The target was the antitoxin SocA-like Panacea domain-containing protein from Lactobacillales.

Target sequence: MPKLKQLANYLVYSYENHTAARFGDNELKLQMLLYFAQRECLALVGEPLFEENFEGWEEGPVLPELHFFFEEDYDPFEPLEMKKLTEREQFILDRTVFAYGQYEGWYLSESARRETSWRKSRTGLAPAAAGPNLLELGDIREDAKKVRLYDTVFDVYLDELEEFEGEVLKP

Starting minibinder sequence: HLSDEERKELKRKILKLMEEYQELVIDFARGEDDDDEEYNQRMKEEIKSLENEIYSLLKELNQ

A model of the two together, with the target as the first chain:
Amino acid sequence: MPKLKQLANYLVYSYENHTAARFGDNELKLQMLLYFAQRECLALVGEPLFEENFEGWEEGPVLPELHFFFEEDYDPFEPLEMKKLTEREQFILDRTVFAYGQYEGWYLSESARRETSWRKSRTGLAPAAAGPNLLELGDIREDAKKVRLYDTVFDVYLDELEEFEGEVLKP
Amino acid sequence: HLSDEERKELKRKILKLMEEYQELVIDFARGEDDDDEEYNQRMKEEIKSLENEIYSLLKELNQ
């Protein structure tokens, strides 16, 4: 089984385990969670979680390899063999679910489309154009540098704290 | 409920804990996959404890 499918299945498993809710047949949310998982791995470890490249689709970053799995009757509830993922890979995926799993796919799509990596992949395309342009790993790495790890975990409370931080920490 | 000074002190405490939290998460994520199970469990518990403490203080700040 390709590594990417194992990572995707683990994300679904992690979501359902932590929320006690069904993930469902939600490719958009899965694709966005995988984008944020890759970015999280770059932020925490400095290396990509997987080697497959995202394409800059209208809805956000998309792994075409995973998209084809959905067209071929992908079953996210098929038993996952946990021994094939390292504890660190599982940790990164669990943290991605913790930070981003509460949001609906459309919200995650909007968030991903604000990032430089996706926006650069759309350069020269009409706003609604489908595009085969890739997100460059280096651009995702730069996006990872802009995000403090606690920003999305504690987001609901950050407005007041950011005002204080801006007043104290700015030169 | 909180005075302006109490709010500032609470914000400083939260920021310090968030920095500790970030360091701990990064240290664990960069650790070896063959670290022993007891160490790994302890580190995950410490991370969770910090998360809970930060959430509690953020909740107090927003009262």

Every structure and every statement about binding here came from computational prediction, not from measurement.

The first mutant, with tyrosine in place of the binder's Leu15 and glutamine in place of Asp33, was predicted to be neutral. Leu15 had rested against the target's Leu161 and Phe164, while tyrosine kept only Leu161. Loop position 33 gave up just a marginal contact with target Arg88. The starting design remained the current lead.

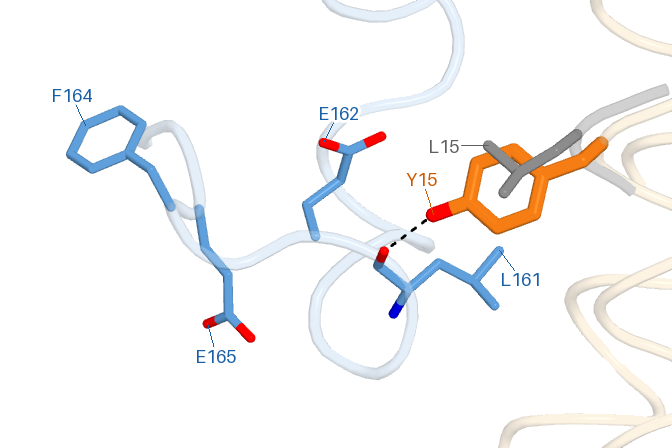
Tyrosine in place of Leu15 near target Leu161 and Phe164, with the old side chain gray, the new one orange and target residues blue. The close-ups each come from a single predicted structure, whose polar contacts are dashed; the text follows the consensus of the predictions, so the two can differ.

Tyrosine in place of Lys8, threonine in place of Ile14 and histidine in place of Leu15 left expected affinity about the same. On the target, Tyr8 kept Phe164 and added Glu165, Thr14 still touched Leu161, and His15 traded Leu161 and Phe164 for Leu169. This stretch of the first helix seemed tolerant, but the substitutions were not retained.

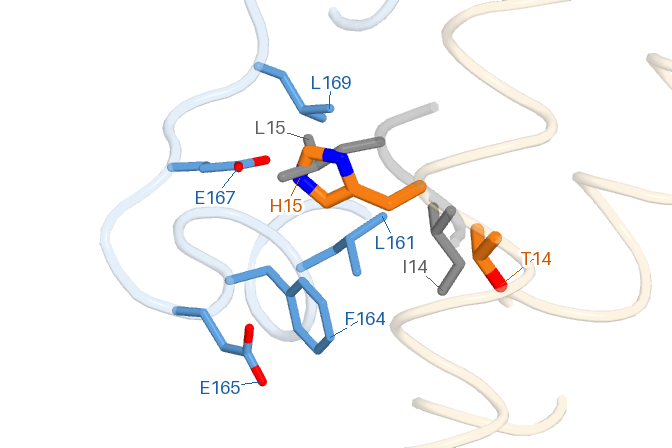
Histidine in place of Leu15 and threonine in place of Ile14, with target Leu161, Phe164 and Leu169.

Asparagine in place of Lys11, with methionine in place of Arg30, was predicted to be deleterious. The short, uncharged Asn11 lost lysine's salt bridge to target Glu160 and its contact with Leu161. Met30 lost arginine's hydrogen bond to the backbone of target Leu44. Either loss may have mattered, and the mutant was dropped.

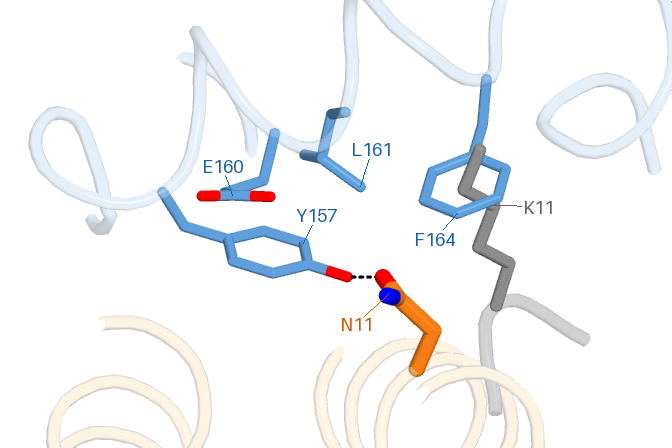
Asparagine in place of Lys11, with target Glu160, Leu161 and Phe164.

With leucine in place of Val25 and serine in place of Lys48, the binder was about as likely to bind, by the model. Leu25 stayed against target Phe91 and Arg95 but exchanged Leu44 for Leu149, while Lys48 had only grazed target Phe98. Extra hydrophobic bulk at position 25 brought no evident gain, and the current lead stood.

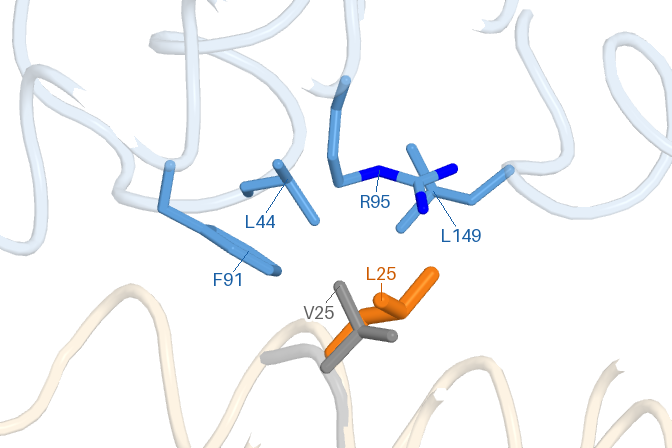
Leucine in place of Val25, with target Leu44, Phe91, Arg95 and Leu149.

Arginine in place of Met18, threonine in place of Arg30 and lysine in place of Asn62 were together predicted to be neutral. Arg18 left the target's Tyr150, Phe154 and Leu161 for a salt bridge with Asp151, perhaps offset by the like charge of nearby Arg148. Thr30 exchanged the hydrogen bond to target Leu44 for contact with Val45, and Lys62 lost target Tyr157. None was kept.

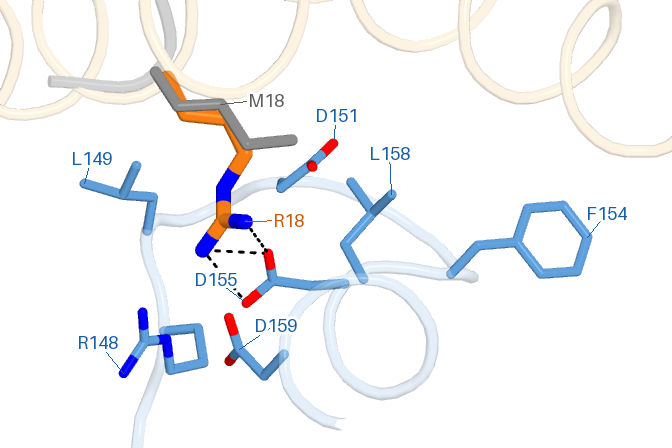
Arginine in place of Met18, with target Arg148, Asp151 and Phe154.

Lysine in place of Leu15 and serine in place of Val25 were expected to enhance affinity. Lys15 lay against target Tyr150 instead of Leu161 and Phe164. Ser25 kept target Phe91 and hydrogen-bonded to Arg95, which valine had merely touched, and the binder's Gln22 also bonded to that arginine. Supplying polar partners for its charged group plausibly helped, though neither substitution was tested alone. This mutant became the current lead.

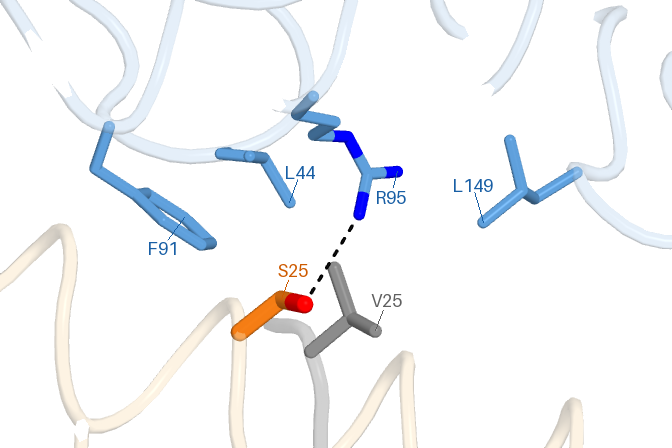
Serine in place of Val25, with target Leu44, Phe91 and Arg95.

Adding tyrosine in place of Met18 and alanine in place of Gly31 made the binder more likely to bind, by the model. Methionine had contacted target Leu149, Tyr150 and Val153, whereas tyrosine, a ring bearing a hydroxyl, hydrogen-bonded to Asp151. Ala31, like the glycine, offered little direct contact, but the binder's nearby Asp34 gained target Thr86 and a hydrogen bond to the Glu87 backbone. Both substitutions were carried forward.

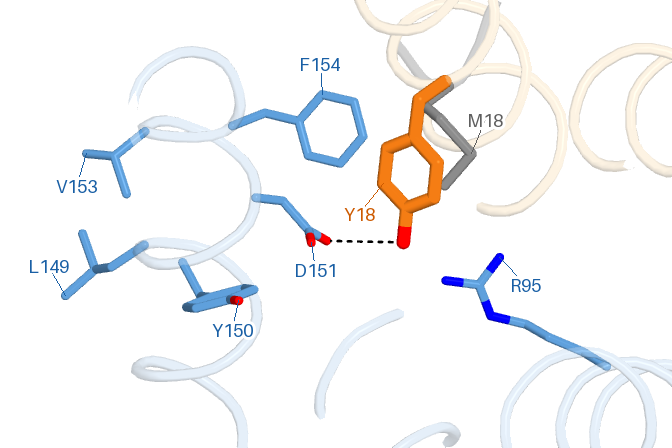
Tyrosine in place of Met18, with target Leu149, Tyr150 and Asp151.

Arginine in place of Tyr18, with valine in place of Ile47, was expected to reduce affinity. The binder shifted, and Arg18 gave up target Asp151 for a salt bridge with Asp155 and contacts with Tyr150 and Leu158. Val47, in the second helix, still touched target Phe91. Arginine had been tolerated when replacing methionine, so losing tyrosine may have been the cost. The current lead was unchanged.

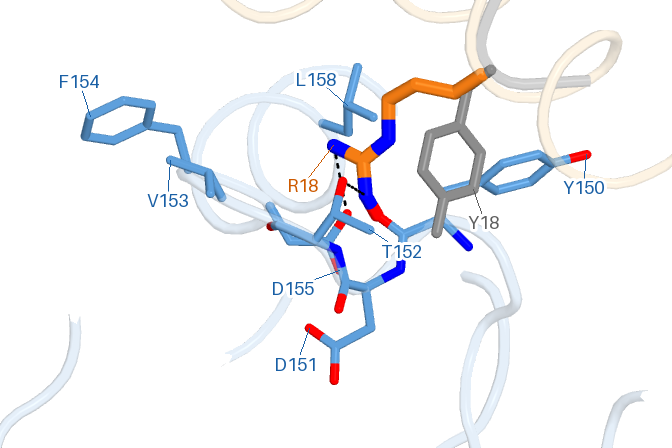
Arginine in place of Tyr18, with target Tyr150, Asp151, Asp155 and Leu158.

A mutant with serine in place of Ile26 and methionine in place of Glu32 was less likely to bind, by the model, and was discarded. Ser26 still met target Leu44. In the loop, Met32 touched target Glu87, Arg88 and Phe91 but could not replace glutamate's salt bridge to Arg88. The binder moved, and its Asp34 lost hold of the target, suggesting that wider packing was a poor exchange for these polar links.

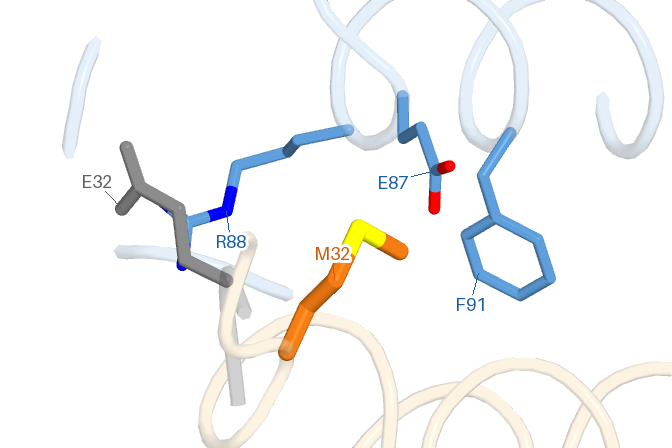
Methionine in place of Glu32, with target Glu87, Arg88 and Phe91.

Serine in place of Tyr21 and leucine in place of Asn40 were predicted to be strongly deleterious and were not kept. Ser21 preserved a hydrogen bond to target Arg95 but lacked the ring that had lain against Arg95 and Phe98, so the bond alone was apparently insufficient. Leu40 also lost asparagine's contact with target Glu87, and the binder shifted, detaching its Asp34.

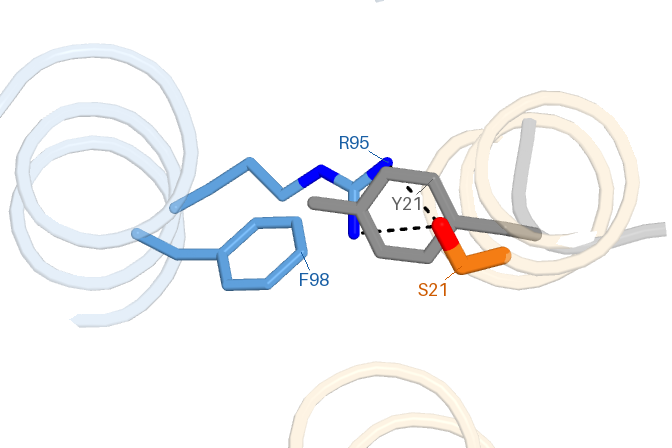
Serine in place of Tyr21, with target Arg95 and Phe98.

Glutamine in place of Glu32, aspartate in place of Asn40 and methionine in place of Ile47 were expected to reduce affinity sharply. The original residues had contacted target Arg88, Glu87 and Phe91, respectively. The mutant could not be placed reliably, so explanations remained tentative: Gln32 removed the charge that paired with Arg88, and Asp40 may have repelled Glu87. The current lead stayed.

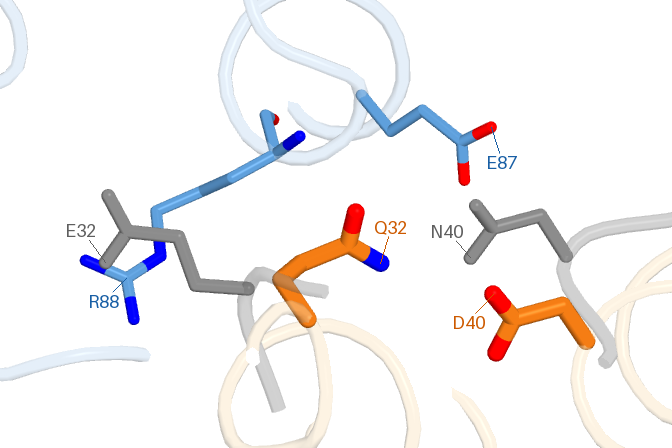
Glutamine in place of Glu32 and aspartate in place of Asn40, with target Glu87 and Arg88.

Asparagine in place of Gln22, arginine in place of Tyr55 and alanine in place of Asn62 were predicted to be beneficial. The shorter Asn22 kept the hydrogen bond to target Arg95. Arg55 still lay against target Phe98 but lost tyrosine's bond to its backbone, and position 62 made no lasting contact either way. These contacts did not explain the gain. All three substitutions entered the current lead.

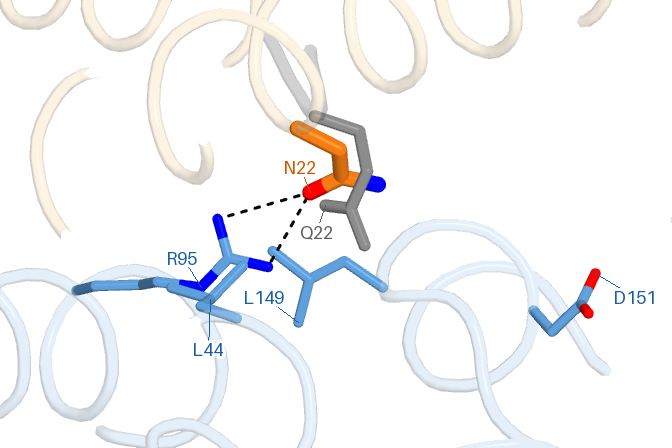
Asparagine in place of Gln22, with target Leu44, Arg95 and Leu149.

Restoring methionine in place of Tyr18 and valine in place of Ser25 made the binder far less likely to bind, by the model. Tyr18, by now against target Leu149, Tyr150 and Phe154, gave way to a methionine that lost Leu149 and reached Leu161 and Leu169. Valine could not hydrogen-bond to target Arg95, and the binder's Tyr21 and Asn22 lost contacts with that arginine as the binder moved. The rejected mutant supported the value of Tyr18 and Ser25 without separating them.

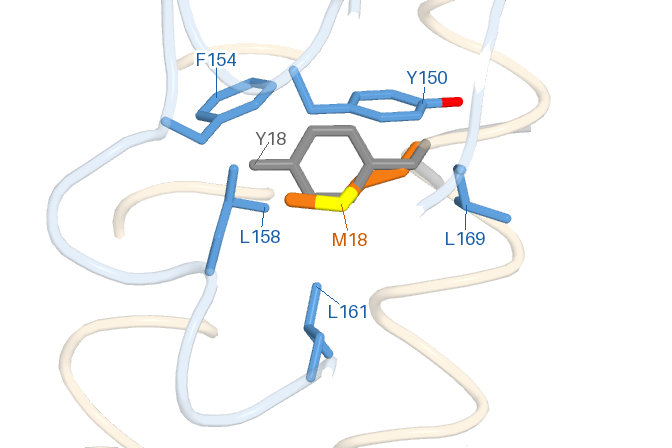
Methionine in place of Tyr18, with target Tyr150, Phe154, Leu161 and Leu169, and the old binder overlaid on the new pose.

Leucine in place of Arg7 and methionine in place of Leu61 had essentially no effect on expected affinity. Arg7 had only brushed target Glu160, and leucine made no lasting contact. Met61 newly reached target Tyr157, while the binder's Tyr18 lost Phe154. Both substituted sites seemed peripheral, and the current lead was retained.

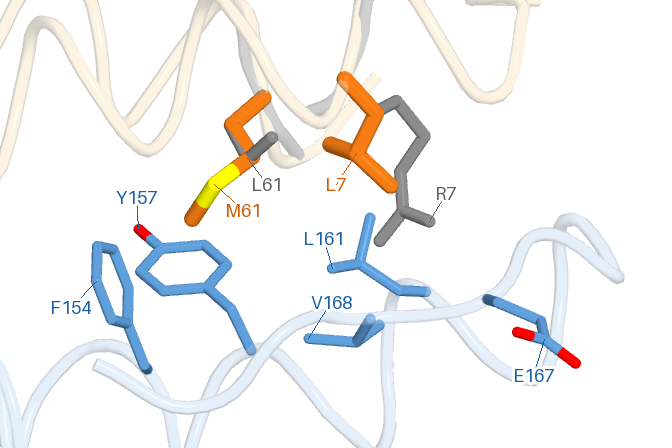
Methionine in place of Leu61 and leucine in place of Arg7, with target Phe154 and Tyr157, and the old binder overlaid on the new pose.

Tyrosine in place of both Arg30 and Glu51 was predicted to be strongly deleterious. Arg30 had hydrogen-bonded to the backbone of target Leu44, and Glu51 had rested on target Phe98. No trustworthy binding arrangement emerged, and the mutant was dropped. Threonine had earlier lost the Arg30 bond without evident penalty, so the bulky rings or the change at position 51 may have mattered more.

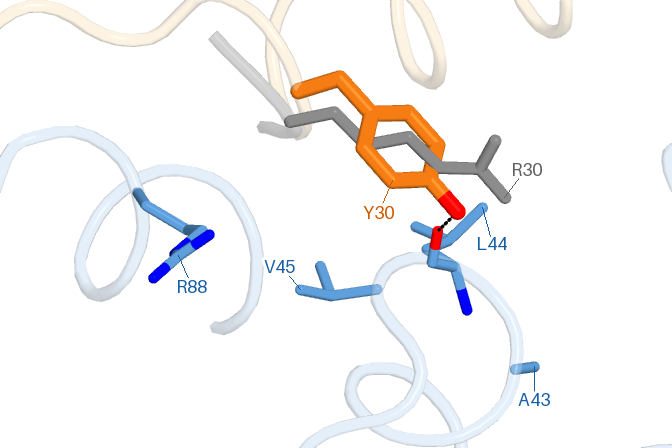
Tyrosine in place of Arg30, with target Ala43, Leu44 and Val45.

Alanine in place of Lys44, with glutamine in place of Glu51, was expected to reduce affinity. Ala44 still touched target Glu87 but could not form lysine's salt bridge, a plausible cost, while Gln51 kept target Phe98. The binder also shifted, pulling its Tyr18 off target Leu149 and Tyr150. Neither substitution was adopted.

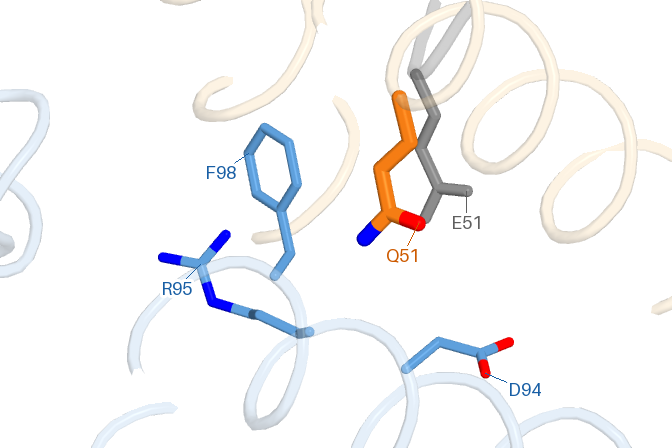
Glutamine in place of Glu51, with target Asp94, Arg95 and Phe98.

The best design therefore carried Lys15, Tyr18, Asn22, Ser25, Ala31, Arg55 and Ala62. It had a confidently modelled interface and was far more likely to bind than the starting design, by the model.

Final sequence: HLSDEERKELKRKIKKLYEEYNELSIDFARAEDDDDEEYNQRMKEEIKSLENEIRSLLKELAQ

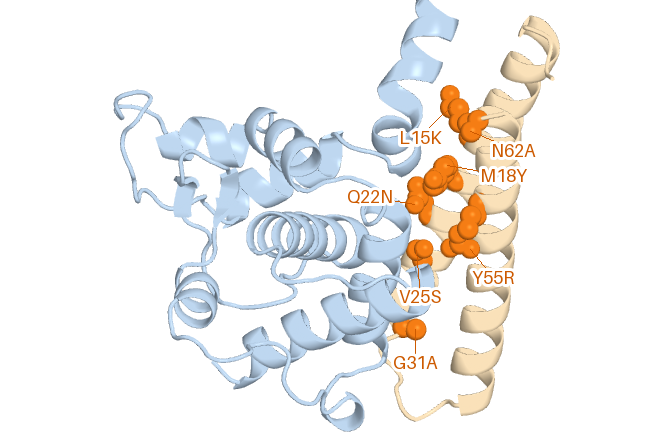
The final complex, with the target pale blue, the binder pale orange and side chains differing from the start as orange spheres.

Because substitutions came in groups, each position's role remained an inference. The predictions favored surrounding target Arg95 with hydrogen-bonding partners, a small hydroxyl at binder position 25 and an amide at 22. They favored tyrosine at 21, against target Arg95 and Phe98, and at 18, against target Leu149, Tyr150 and Phe154. The binder's Phe28, Ala29 and Ile47 supplied hydrophobic cover for target Phe91, and its Glu51, Ile54 and Arg55 flanked Phe98.

Around this core, the predictions favored complementary charges: binder Glu32 with target Arg88, binder Lys44 with target Glu87, and binder Lys11 with target Glu160. Binder positions 7 and 61 appeared permissive. The changes to avoid, by the model, were removing those salt bridges, giving up the rings at 18 or 21, returning to valine at 25, replacing Asn40 with an acidic or hydrophobic residue, and placing tyrosines at 30 and 51 together.